# Side-chain swaps in an antibody against a pyridoxamine 5'-phosphate oxidase domain

The target is a pyridoxamine 5'-phosphate oxidase N-terminal domain-containing protein from Actinomycetota: MLTVTDEFMAFWQERHLCTLTTVRPTGTPHVVPVGATLDLAAGVARVITSGGSAKVRHIRSAGTTPAALCQVDGRRWSTVEGVARILDDPESVADAVRRYTERYKPPRPNPERVVIEIAITRVLGTVR

The starting binder is an antibody Fv: VH: QVQLVQSGAEVKKPGSSVKVSCKASGGNFDHLVLSWVRQAPGQGLEYLGWIFVRVGYTKYNEKFKGRVTITADKSTSTAYMELSSLRSEDTAVYYCARPIQLLPFLPDNRSYWGQGTMVTVSS VL: DVVMTQSPLSLPVTLGQPASISCRSSQSLVDENGETLLYWFQQRPGQSPRRLIYKASNRDSGVPDRFSGSGSGTDFTLKISRVEAEDVGVYYCMQSIRDEYTFGQGTKLEIK

HC and LC mark residues of the binder's heavy and light chains, each numbered sequentially. All structures and binding effects here are predicted by computation, and none is measured in the laboratory.

The site consists largely of strands and neighboring loops. CDR-H2 lies against target V83, R85, E117 and A119. CDR-H3 reaches a hydrophobic patch around target F8, L40, I120 and V123, while the light chain meets the stretch from target R122 to R128. Each trial is compared with the parent, the best design so far.

## Trial 1: HC R54N and LC N33W

HC R54 forms a salt bridge with target E117 and a backbone hydrogen bond with target R85. LC N33 hydrogen-bonds to target R128 and the backbone of V123. With both replaced, the variant scores far below the parent and is dropped. It cannot be placed reliably on the target. Lost polar contacts are a plausible cause, but either swap could be responsible.

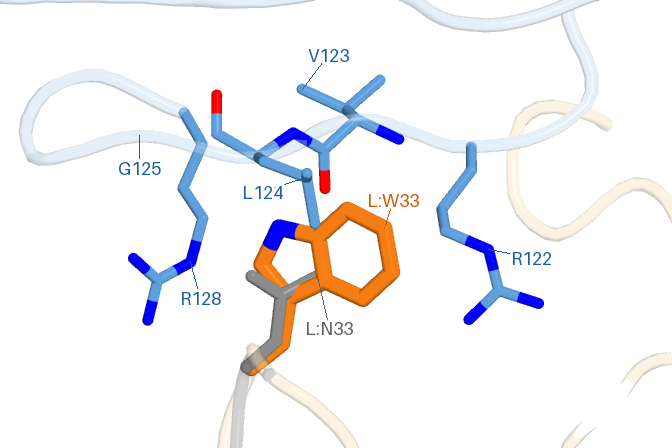
LC N33W on the parent's pose near target V123 and R128, with the old side chain gray, the new one orange and target residues blue. Each close-up shows one of several predicted models, with close polar atoms joined by dashes; the description keeps to bonds found in a majority of the models.

## Trial 2: HC R54Q and HC F105L

Glutamine replaces the arginine paired with target E117, and leucine replaces a ring nestled among target L2, V4, F8, L40, I120 and V123. The pair is predicted to weaken binding greatly, so the parent stays. The binding geometry is uncertain, and the effects of removing a charge and a ring cannot be separated here.

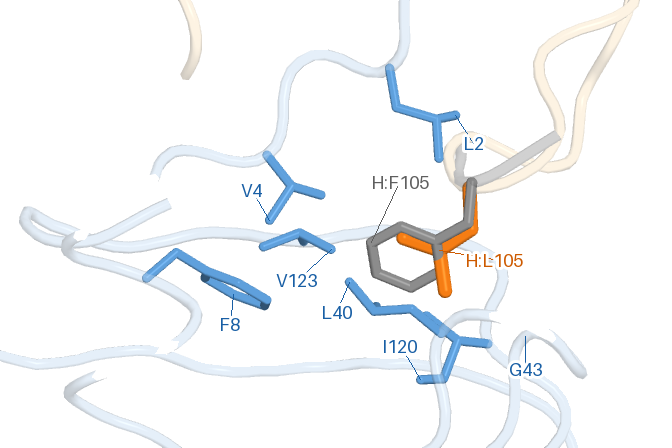
HC F105L on the parent's pose, among target F8, L40, I120 and V123.

## Trial 3: LC N33D

The amide that bonds to target V123 and R128 becomes a similarly sized carboxylate. This variant scores far below the parent and is set aside, with no dependable model of its contacts. Aspartate might seem suited to a neighboring arginine, but its side chain cannot donate a hydrogen bond, which the target backbone probably needs.

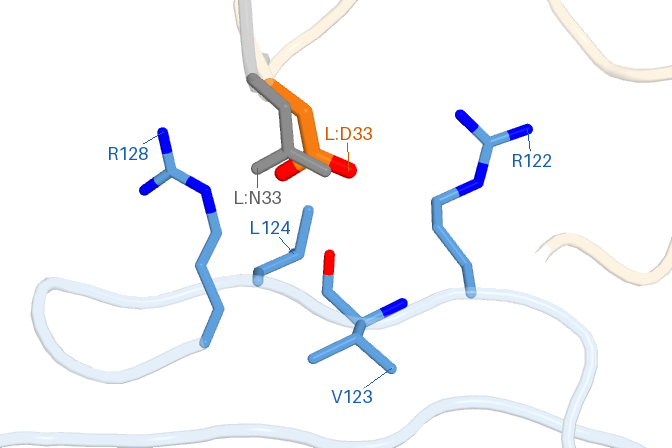
LC N33D on the parent's pose, beside target R122, V123, L124 and R128.

## Trial 4: HC F105I

Isoleucine takes the ring's place against the patch around target F8 and L40. The swap is predicted to destabilize the complex severely and is discarded. No convincing placement emerges. Hydrophobicity alone seems insufficient, perhaps because a side chain that branches next to the backbone fits poorly here.

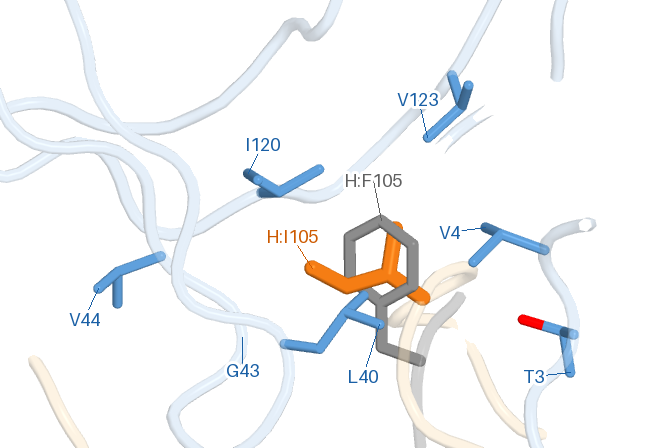
HC F105I with target V4, L40, I120 and V123.

## Trial 5: HC L102I and HC F105L

HC L102 only grazes target T121, whereas HC F105 covers the hydrophobic patch. Together the swaps score above the parent, and both are carried forward.

HC I102 still makes little contact. HC L105 keeps target F8, L40, I120 and V123, gives up L2 and V4, and adds G43. Elsewhere, HC R54 gains contact with target V44 while nearing the like-charged R46, and HC P104 meets target R122. The loop may settle differently, but this trial cannot credit either swap alone.

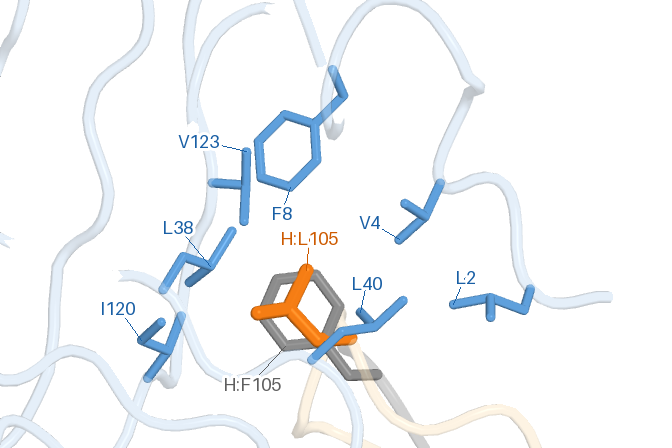
HC F105L amid target L2, V4, F8, L40, I120 and V123.

## Trial 6: LC N33M

In the new parent, LC N33 rests against target L124 and hydrogen-bonds to V123 and R128. Methionine is predicted to weaken binding sharply, so asparagine stays. The variant's orientation is unresolved, but a longer side chain without an amide probably cannot preserve those bonds.

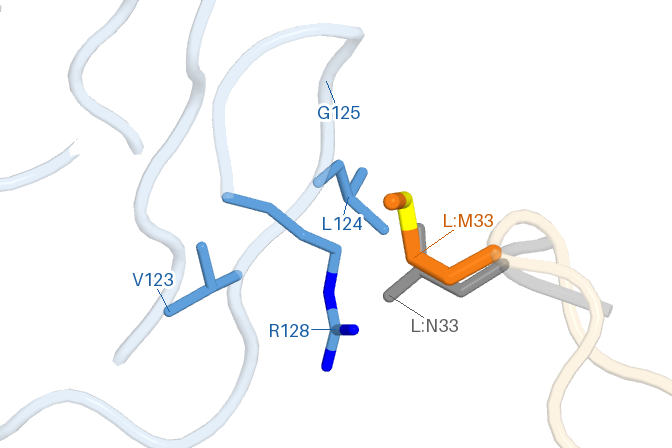
LC N33M beside target V123, L124, G125 and R128.

## Trial 7: HC L105F

Phenylalanine returns where leucine touches target F8, L40, G43, I120 and V123. The variant scores about level with the parent, which is retained. The ring trades target G43 for V4, and HC N109 loses contact with target M1.

Since the two residues serve about equally, the gain in trial 5 probably comes from HC L102I, though its sparse contacts do not explain why. The result also points toward HC R54Q as the main liability in trial 2.

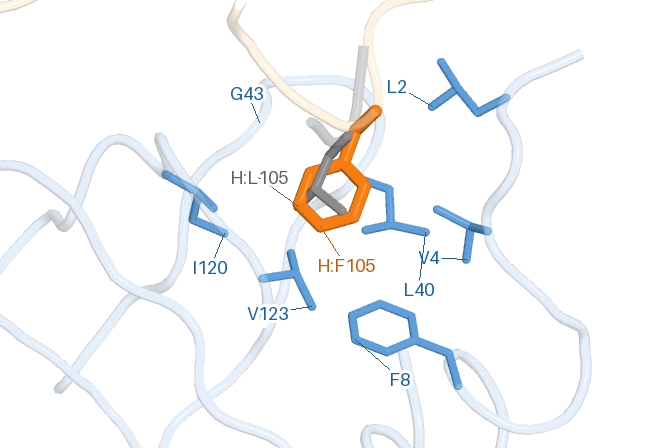
HC L105F with target V4, F8, L40, G43, I120 and V123.

## Trial 8: HC V53P and HC L105F

HC V53 has no lasting contact with the target, and HC L105 occupies the hydrophobic patch. Changing both is predicted to destabilize the complex, and neither swap is kept.

HC P53 also stays clear of the target, and HC F105 sits as in trial 7. HC H31 gains a hydrogen bond to the backbone of target A42, while HC P104 loses target R122. Because HC L105F alone is neutral, proline is the likely cause, possibly by constraining CDR-H2.

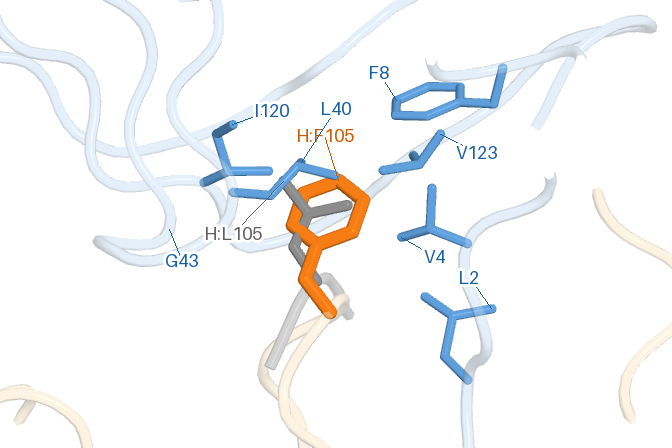
HC L105F against target F8, L40, I120 and V123.

## Trial 9: HC R54T

HC R54 touches target V44 and pairs with E117, although the target's positive R46 and R85 are close. With threonine, the design scores far below the parent and is rejected. Its contacts cannot be modelled with confidence. The salt bridge and arginine's reach seem to outweigh any repulsion.

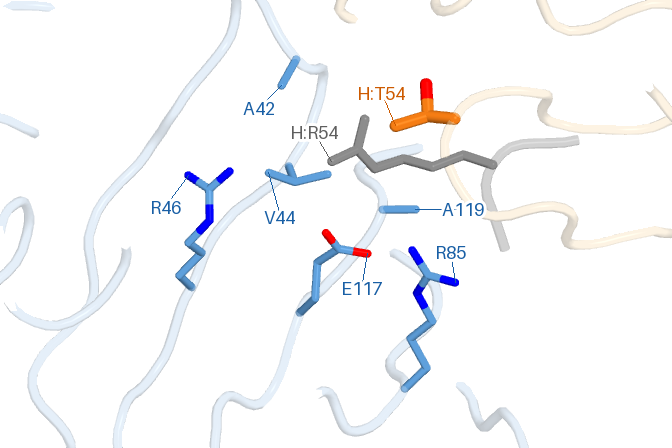
HC R54T near target V44, R46, R85 and E117.

## Trial 10: HC P107L

This CDR-H3 proline only brushes target M1. Leucine is predicted to weaken binding, leaving the parent in place. It makes no persistent contact, so the interface explains little. Proline's rigidity may help shape the loop.

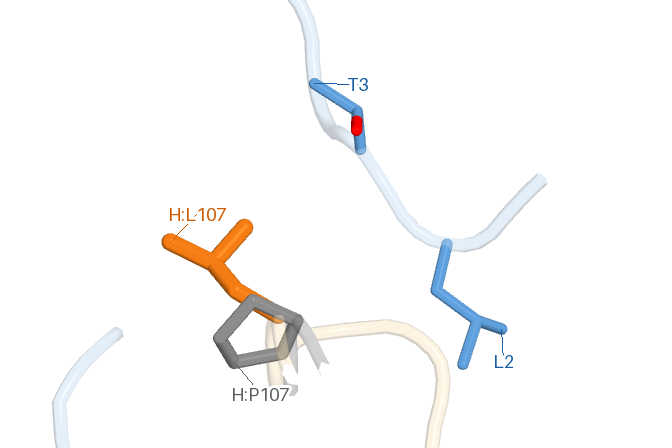
HC P107L near target L2 and T3.

## Trial 11: HC L103N

HC L103, also in CDR-H3, leans against target T121. The swap is predicted to strengthen binding and joins the parent. Asparagine contacts target I120 and hydrogen-bonds to the backbones of G43 and I120, while HC N109 loses target M1. The amide likely anchors the loop through polar groups that leucine cannot satisfy.

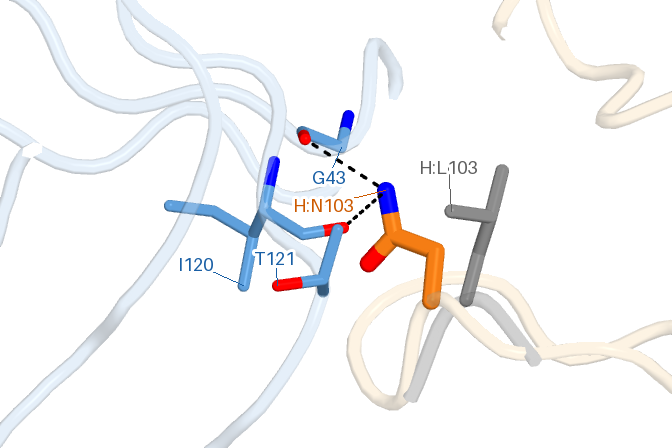
HC L103N with target G43, I120 and T121.

## Trial 12: HC N103V and HC N109F

HC N103 bridges the backbones of target G43 and I120, while HC N109 now has no regular partner on the target. The double swap scores far below the parent and goes no further.

Valine only skims those two residues. HC F109 meets target M1 and T3, and LC I97 gains a backbone hydrogen bond to target R122. These additions apparently cannot offset the lost amide bonds, although phenylalanine may carry its own cost.

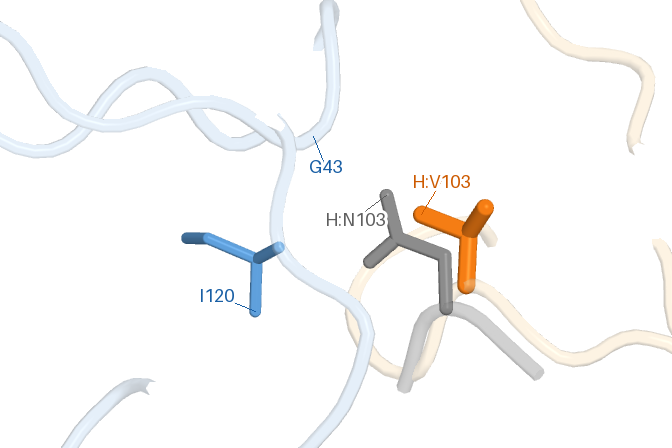
HC N103V beside target G43 and I120.

## Trial 13: HC F52L

In CDR-H2, HC F52 lies across target V83, A119 and T121. Leucine is predicted to stabilize the complex greatly, making this the new parent.

It retains target V83 and A119, and HC R54 now also presses against target E117. However, HC P104 loses target I120 and T121, and LC E32 loses its salt bridge to target R122. A smaller side chain may let CDR-H2 seat better, but the contacts do not account for so large a gain.

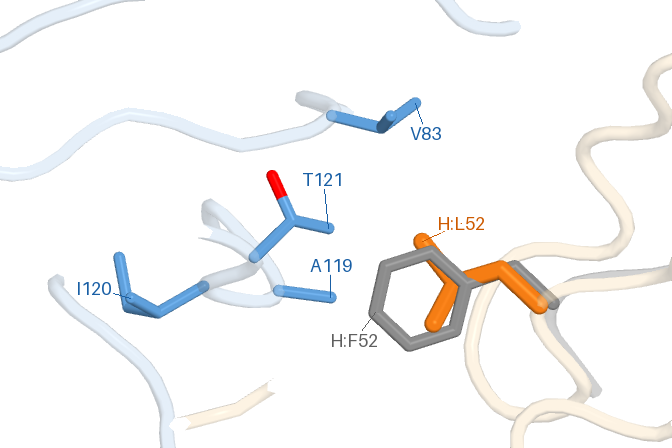
HC F52L with target V83, A119, I120 and T121.

## Trial 14: HC Q101L

HC Q101 in CDR-H3 has no consistent target contact. Predicted binding is essentially unchanged with leucine, so the parent stands. Leucine lightly touches target T3, LC E32 regains its salt bridge, and LC N33 adds a hydrogen bond to target R128. The position may be too peripheral for this swap to matter.

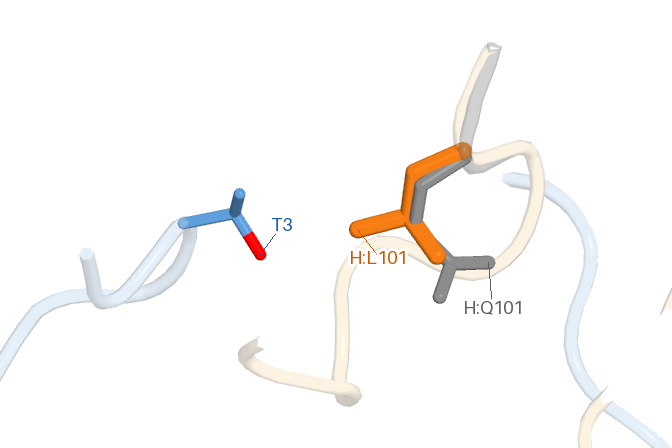
HC Q101L near target T3.

## The final design and what the target favors

The best design carries HC F52L, L102I, L103N and F105L, and scores far above the start with a confidently predicted interface: VH: QVQLVQSGAEVKKPGSSVKVSCKASGGNFDHLVLSWVRQAPGQGLEYLGWILVRVGYTKYNEKFKGRVTITADKSTSTAYMELSSLRSEDTAVYYCARPIQINPLLPDNRSYWGQGTMVTVSS VL: DVVMTQSPLSLPVTLGQPASISCRSSQSLVDENGETLLYWFQQRPGQSPRRLIYKASNRDSGVPDRFSGSGSGTDFTLKISRVEAEDVGVYYCMQSIRDEYTFGQGTKLEIK

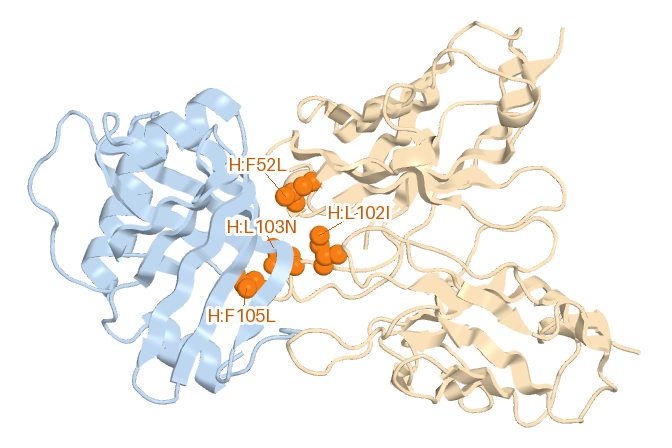
The final complex, with the target pale blue, the binder pale orange and side chains that differ from the start as orange spheres.

The predictions favor three polar anchors: arginine at HC 54 for target E117, asparagine at HC 103 for the backbones of target G43 and I120, and asparagine at LC 33 for target V123 and R128.

At the hydrophobic contacts, they favor fit over bulk. Leucine is preferred to phenylalanine at HC 52, against target V83 and A119, while either suits HC 105 in the patch around target F8 and L40. Indirect evidence supports isoleucine at HC 102, beside target T121.

They argue against isoleucine at HC 105, against removing HC P107 and probably against proline at HC 53. They also disfavor giving up a polar anchor, even for as close a relative as aspartate at LC 33.